Client: How does a small protein grip a helical surface where greasy leucines and isoleucines lie among charged lysines, arginines and glutamates? That is the problem with this site on FlgN from Planctomycetota.

The target sequence is MPTNPTTSPTESLANLVRQKRRLLEQLVMLGRRQREMIEAGEAASLLQLLGGKQQLITGLQILERGLDAFRKEDPDARQWSSPAQRAACKADADACNDLLAEVIDTEQAHERLMTDRRDDLAKRLHQAQSAHAASSAYKPHLRGQRPRPVAVVDVSAPLSESLDLSTSD

The starting 81-residue minibinder is MSFEEFAKYFKENPDIAKDALKWLESQKGYPPEVIEAMKLVVKGEDKDKVKKLPEDVKLLIRVIIAHGLPYLLLKRIFKNS

Here is the predicted structure of the unmutated complex.
């Protein structure tokens, strides 16, 4: 099978590094939103955001496997099409290192923030469920669901509609 | 992610499930019954017992597991660095 002569190894490398940079930028942005949601106690929105974050990290894993082949090469043997191409790839790689450090620091901060806000998050979840119970004098039996208990905020669903809000029988 | 989706994910990724159980052992400040329920979700065991929990507890379990999963995946990609 002939190789595609218009796609050089250095072009493939630069593309993978650029894609890695883009994924890391998205992870940084999601981390900022995640912090806000933890502080606000928005459990349903958090759950949705974390699903999206997992998808981005899976994509990063695929990119890292693609980069492994290039890590086995002699870097001085690479034939860059121009000094500008090499410089742009290096800039993207340097940005990836900085962004990765920020992503890791953010994950550690979220772990601490979740622990520090444990009681506040529990209170907010309890208050949201009590507010739904107050619209009806009855709570359904334990088999049961409460009428509209769950996290009242879900960015992808109507705000006023609970799931199961999940709490009805 | 639903409990069924978590169970499927961890069944398909047993090495991540092992790391998740270790991560859960390190968690502090949560009631022991919540930690044990989270372990059952990761193991895919006693599904009826988990489903009988109060809805606010079940939501918290889903949030905690969904929060820890990206961290565990990042550690694996970069060899726990």
């Amino acid at each position: 099978m002939p190789t595609n002569p218009t796609t050089s190894p250095t072009e493939s490398l630069a593309n993978l590094v650029r894609q890695k940079r883009r994924l890391l930028e998205q992870l940084v942005m999601l981390g900022r939103r995640q912090r806000e949601m933890i502080e606000a106690g928005e459990a349903a929105s958090l759950l949705q955001l974390l699903g999206g974050k997992q998808q981005l990290i899976t994509g990063l894993q695929i990119l890292e496997r693609g980069l492994d082949a290039f890590r086995k090469e002699d870097p001085d043997a690479r034939q860059w099409s121009s000094p500008a191409q090499r410089a742009a790839c290096k800039a993207d790689a340097d940005a990836c290192n900085d962004l990765l450090a920020e992503v890791i620091d953010t994950e550690q901060a979220h772990e601490r923030l979740m622990t520090d806000r444990r009681d506040d998050l529990a209170k907010r979840l309890h208050q949201a469920q009590s507010a739904h119970a107050a619209s009806s004098a009855y709570k359904p039996h334990l088999r049961g669901q409460r009428p509209r208990p769950v996290a009242v905020v879900d960015v992808s669903a109507p705000l006023s509609e609970s799931l199961d809000l999940s709490t009805s029988d | 992610m639903s409990f069924e989706e978590f169970a499927k994910y961890f069944k398909e990724n047993p090495d991540i499930a092992k790391d998740a159980l270790k991560w859960l052992e390190s968690q502090k400040g949560y009631p022991p019954e919540v930690i044990e329920a989270m372990k059952l979700v990761v193991k895919g065991e006693d599904k009826d017992k988990v489903k009988k929990l109060p809805e606010d507890v079940k939501l918290l379990i889903r949030v905690i597991i969904a929060h820890g999963l990206p961290y565990l995946l990042l550690k694996r990609i970069f060899k726990n660095s």

Consultant: Nonpolar side chains need cover, while charges need water or a partner. Every structure and binding effect here is a computational judgment, not a measurement. At the start, the binder's fifth helix supplies most of the contacts. Each step is compared with the best design so far.

Client: The first step pairs R62K with P70I in that helix. R62 grazes target L47, and P70 rests on target K53. Is this bad news for binding?

Consultant: No, predicted binding rises greatly, and both replacements stay. The binder shifts, K62 packs on L47, and I70 reaches target L50, K53, Q54, I57 and E107. Isoleucine plausibly offers more nonpolar surface and a more regular helix, but this step cannot divide the credit.

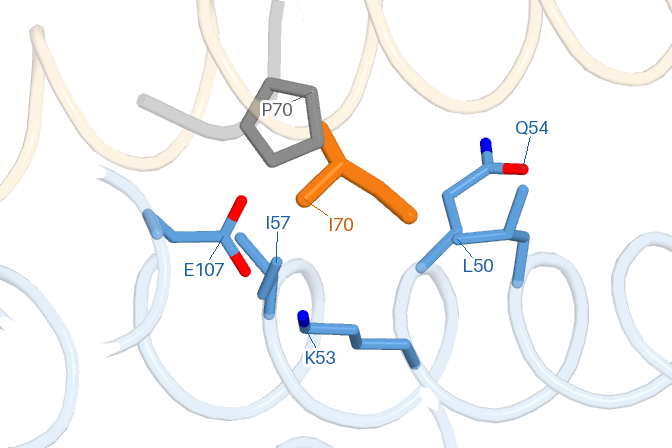
P70I with target L50, K53, Q54, I57 and E107; close-ups show the old side chain gray, the new one orange and target residues blue. Here and below, any dashes link polar atoms that lie close in one sampled model; the text follows the consensus of the predictions, so the two can differ.

Client: Near that helix's end, F78 lies against target I104. Would F78K count as affinity-maturing?

Consultant: Yes, predicted affinity matures substantially, and K78 is kept. It touches target L100 as well as I104, the pose moves again, and binder H67 gains a hydrogen bond to target E107. Lysine's carbon chain may cover the leucine and isoleucine while its charge stays in water.

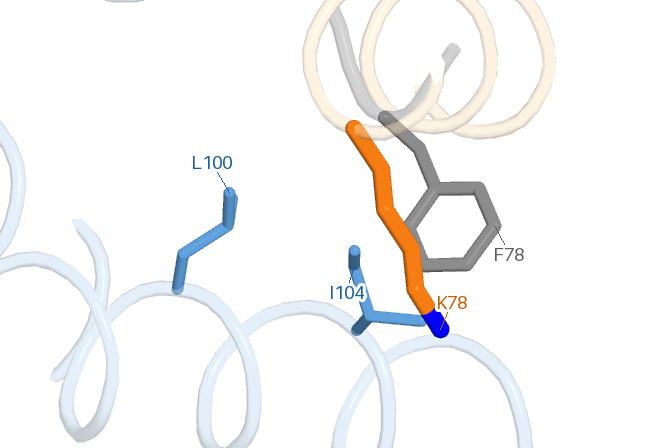
F78K with target L100 and I104.

Client: D56, early in the same helix, has no steady target contact. How would D56F change engagement?

Consultant: It weakens predicted engagement, so D56 stays. The ring does pack on target L121 and R124, but an acid probably suits that arginine's neighborhood better.

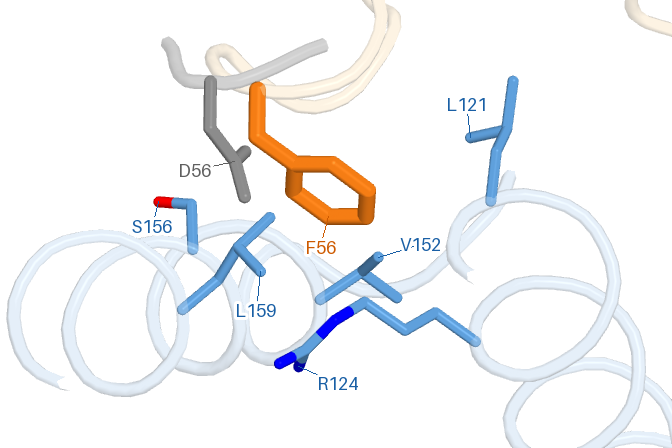
D56F with target L121, R124, V152, S156 and L159.

Client: Next come L60M and K78R together. Binder L60 touches target L121, and K78 touches target L100 and I104. Does binding suffer?

Consultant: No, the prediction is neutral, and neither is adopted. M60 trades L121 for target R117, while R78 keeps lysine's partners. Both look like conservative exchanges, though opposing effects could cancel.

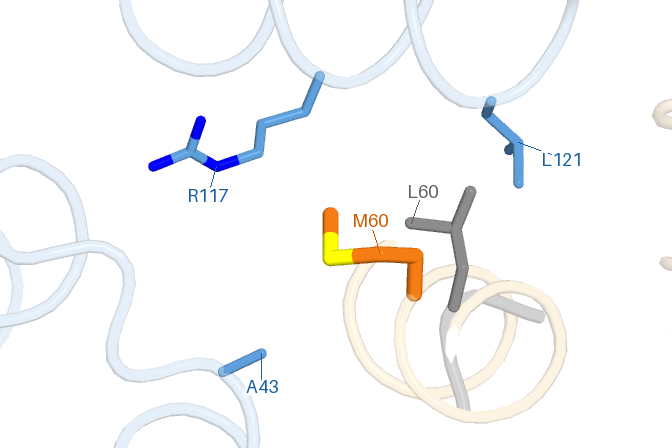
L60M with target A43, R117 and L121.

Client: Loop residue Q27 only brushes target E111. Does Q27N mature affinity?

Consultant: No, computed affinity stays about flat, and Q27 remains. The shorter amide skims target E111 and R118, and binder K28 loses its backbone hydrogen bond to R118. That bond appears dispensable.

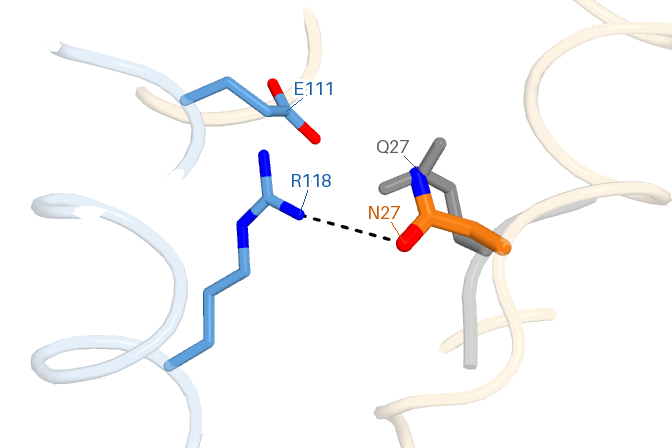
Q27N with target E111 and R118.

Client: In the same loop, Y30 leans on target R118. What does Y30D do to engagement?

Consultant: Modelled engagement is essentially unchanged, so tyrosine stays. Aspartate forms a salt bridge with R118, and K28's backbone bond again disappears. The charge pair may simply compensate for the missing ring.

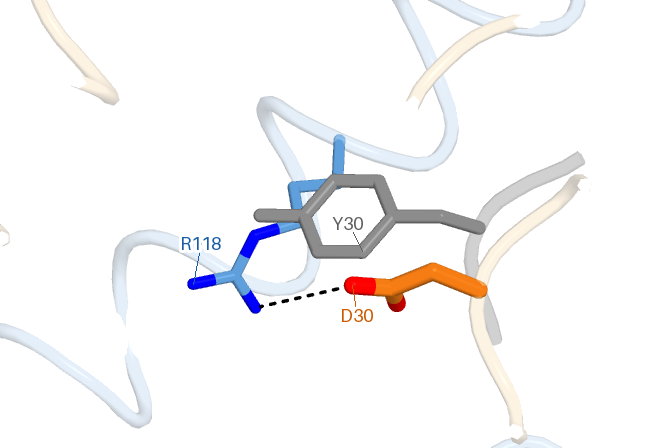
Y30D with target R118.

Client: Back on the fifth helix, L74 sits against target I57, V103 and I104. Is L74E bad news?

Consultant: Yes, predicted binding suffers badly, and L74 is retained. Glutamate makes a salt bridge with target K53, but leaves I104 and comes close to the like charge of target E107. Repulsion and a charge against nonpolar side chains probably outweigh the bridge.

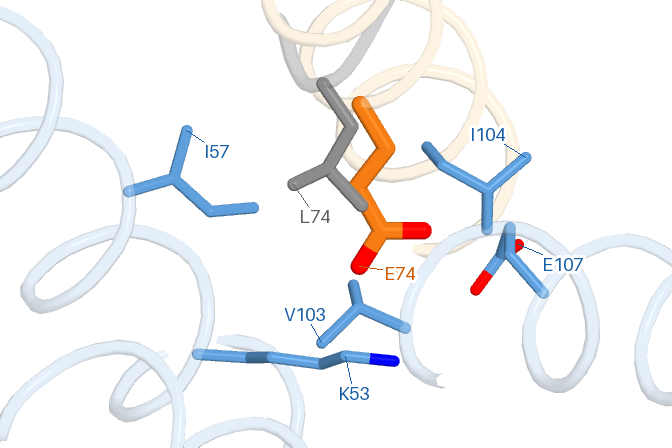
L74E with target K53, I57, V103, I104 and E107.

Client: I70 now contacts target L50, K53, I57 and E107. Would I70P, restoring the original residue, mature affinity?

Consultant: No, it sharply erodes predicted affinity, so I70 stays. Proline keeps K53 and I57 but loses L50 and E107, and it lacks the backbone hydrogen a helix uses. This suggests isoleucine matters in the opening pair, although K62 remains untested alone.

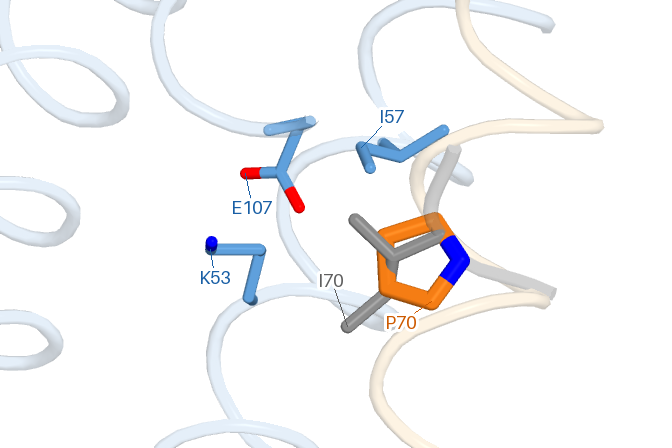
I70P with target K53, I57 and E107, the old binder laid onto the new pose.

Client: L59, in the same helix, packs on target A43, A44 and L47. How does L59Y affect engagement?

Consultant: Computed engagement is far weaker, and the replacement is dropped. Tyrosine hydrogen-bonds to A43's backbone and still touches L47, but loses A44 as the pose shifts. The ring may be too bulky to lie against these alanines.

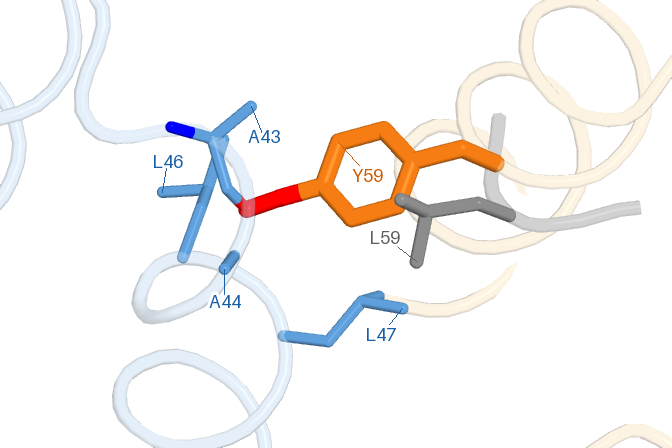
L59Y with target A43, A44, L46 and L47.

Client: And is L59I, at that same leucine, bad news?

Consultant: No, it is neutral in the prediction, and leucine stays. Isoleucine packs only on target A43. Since losing A44 and L47 costs so little here, tyrosine's trouble is more likely its size or polarity.

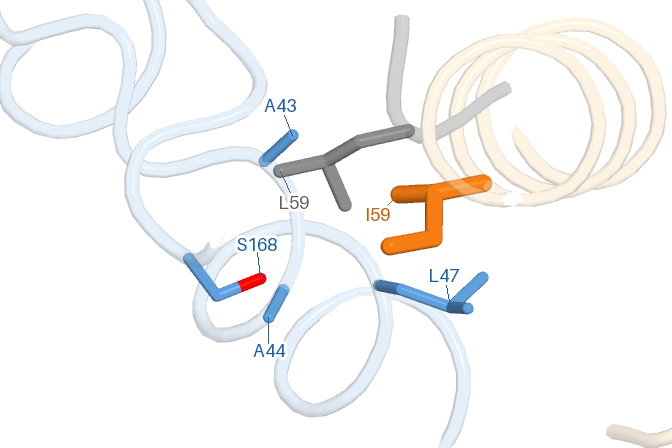
L59I with target A43, A44, L47 and S168.

Client: Next door, binder L60 rests on target L121. Is L60F affinity-maturing?

Consultant: Yes, predicted affinity improves, and F60 joins the best design so far. The ring keeps L121 and adds target A43, M114 and R117. It seems to fill a space between target helices that neither leucine nor methionine spans.

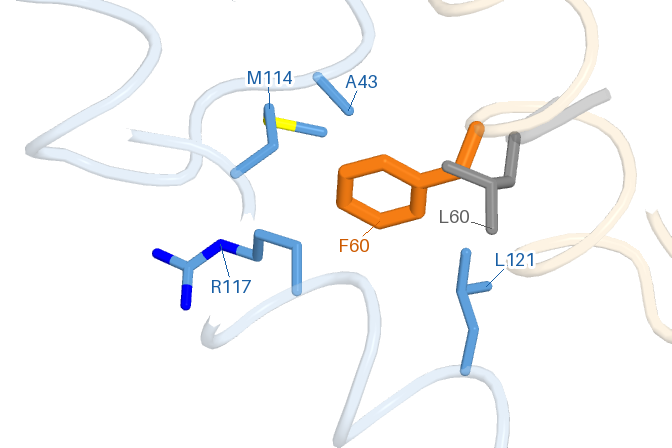
L60F with target A43, M114, R117 and L121.

Client: In that design, I70 touches target L50, K53, Q54, I57 and E107. How would I70M alter engagement?

Consultant: It weakens predicted engagement, so isoleucine remains. Methionine loses L50 and E107, as proline does. Because methionine is comfortable in helices, the branched shape of isoleucine probably matters in its own right.

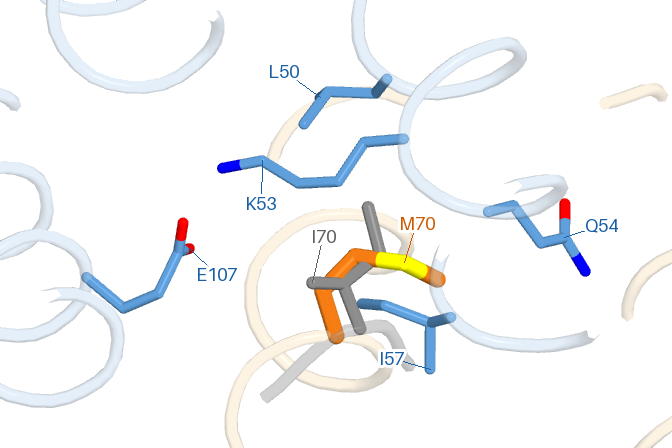
I70M with target L50, K53, Q54, I57 and E107.

Client: E33, in the binder's third helix, hardly meets target L125. Does E33H hurt binding?

Consultant: Yes, modelled binding falls, and E33 stays. Histidine just grazes target Q129, and binder H67 loses contact with target H110. These small changes offer no clear explanation.

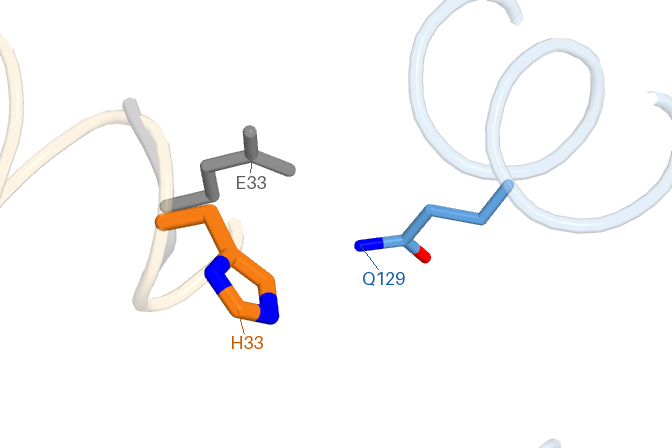
E33H with target Q129, the old binder laid onto the new pose.

Client: Would E33F, replacing the same glutamate, mature affinity?

Consultant: No, it erodes predicted affinity and is set aside. The ring packs on target Q129, but binder P31, F60 and Y71 lose target L125, M114 and E107, respectively. Both replacements remove a charge and add a ring, either of which might disturb how the binder sits.

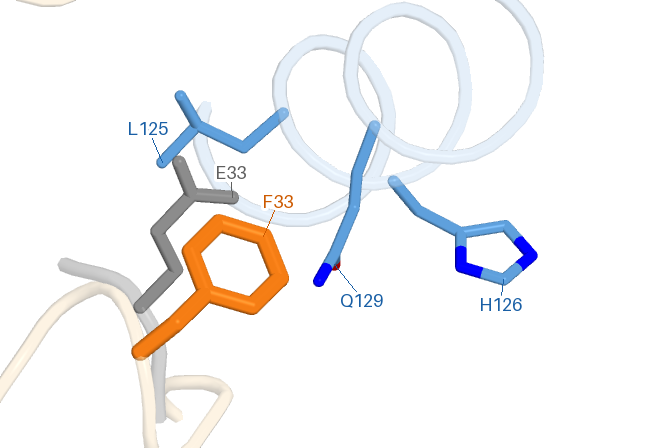
E33F with target L125, H126 and Q129, the old binder laid onto the new pose.

Client: Loop residue L53 makes only glancing contact with target L125. What does L53M do to engagement?

Consultant: It leaves computed engagement much the same, so L53 is kept. Methionine finds no steady partner, suggesting that this position contributes little directly.

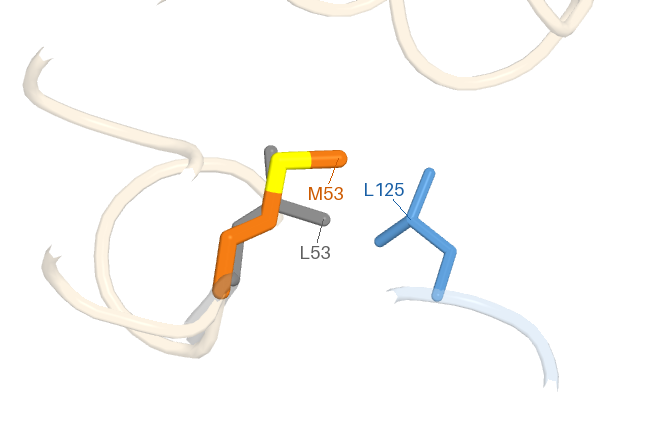
L53M with target L125.

Client: Binder L74 still covers target I57, V103 and I104. Is L74A bad news?

Consultant: Yes, predicted binding drops steeply, and leucine stays. Alanine scarcely reaches those residues or target L100. With no charge introduced, the loss points to missing nonpolar bulk, which may also contribute to glutamate's result.

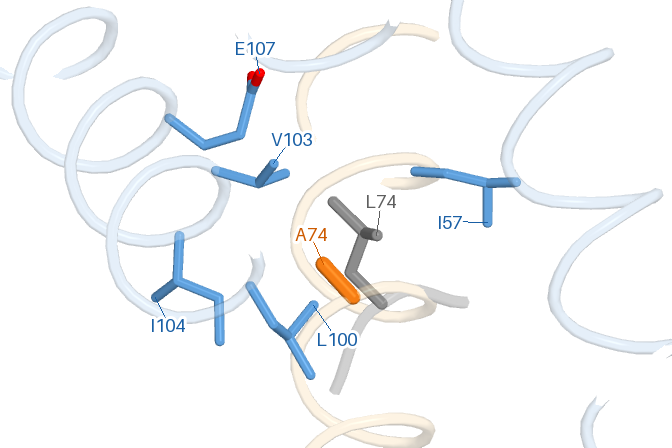
L74A with target I57, L100, V103, I104 and E107.

Client: Which design comes out best overall?

Consultant: The one carrying L60F, R62K, P70I and F78K. Its predicted binding is far better than the start's, and its interface is modelled with confidence.

Its sequence is MSFEEFAKYFKENPDIAKDALKWLESQKGYPPEVIEAMKLVVKGEDKDKVKKLPEDVKLFIKVIIAHGLIYLLLKRIKKNS

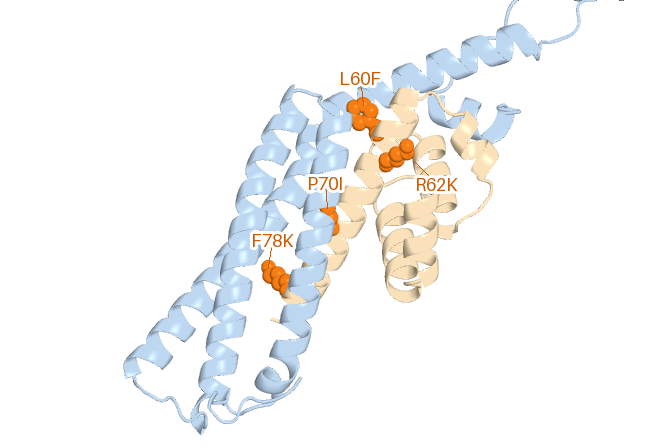
The whole final complex, with the target pale blue, the binder pale orange and side chains that differ from the start as orange spheres.

Client: So what does this target want from a binder?

Consultant: The predictions favor a helix presenting well-fitted nonpolar side chains. That means branched isoleucine at binder position 70, against target L50 through I57, and leucine at 74, over target I57, V103 and I104. Position 60 prefers phenylalanine, between target A43, M114, R117 and L121, while 59 takes leucine or isoleucine. At 78, lysine is favored over phenylalanine beside target L100 and I104, and arginine may also serve.

Around that core, the predictions favor keeping the binder's acidic E33 and D56, the latter forming a salt bridge with target R124 in the final model. Loop positions 27, 30 and 53 tolerate the replacements tried. They argue against proline or methionine at 70, glutamate or alanine at 74, and the rings tried at 33, 56 and 59. A new salt bridge or hydrogen bond is not expected to rescue a side chain that fits its surroundings poorly.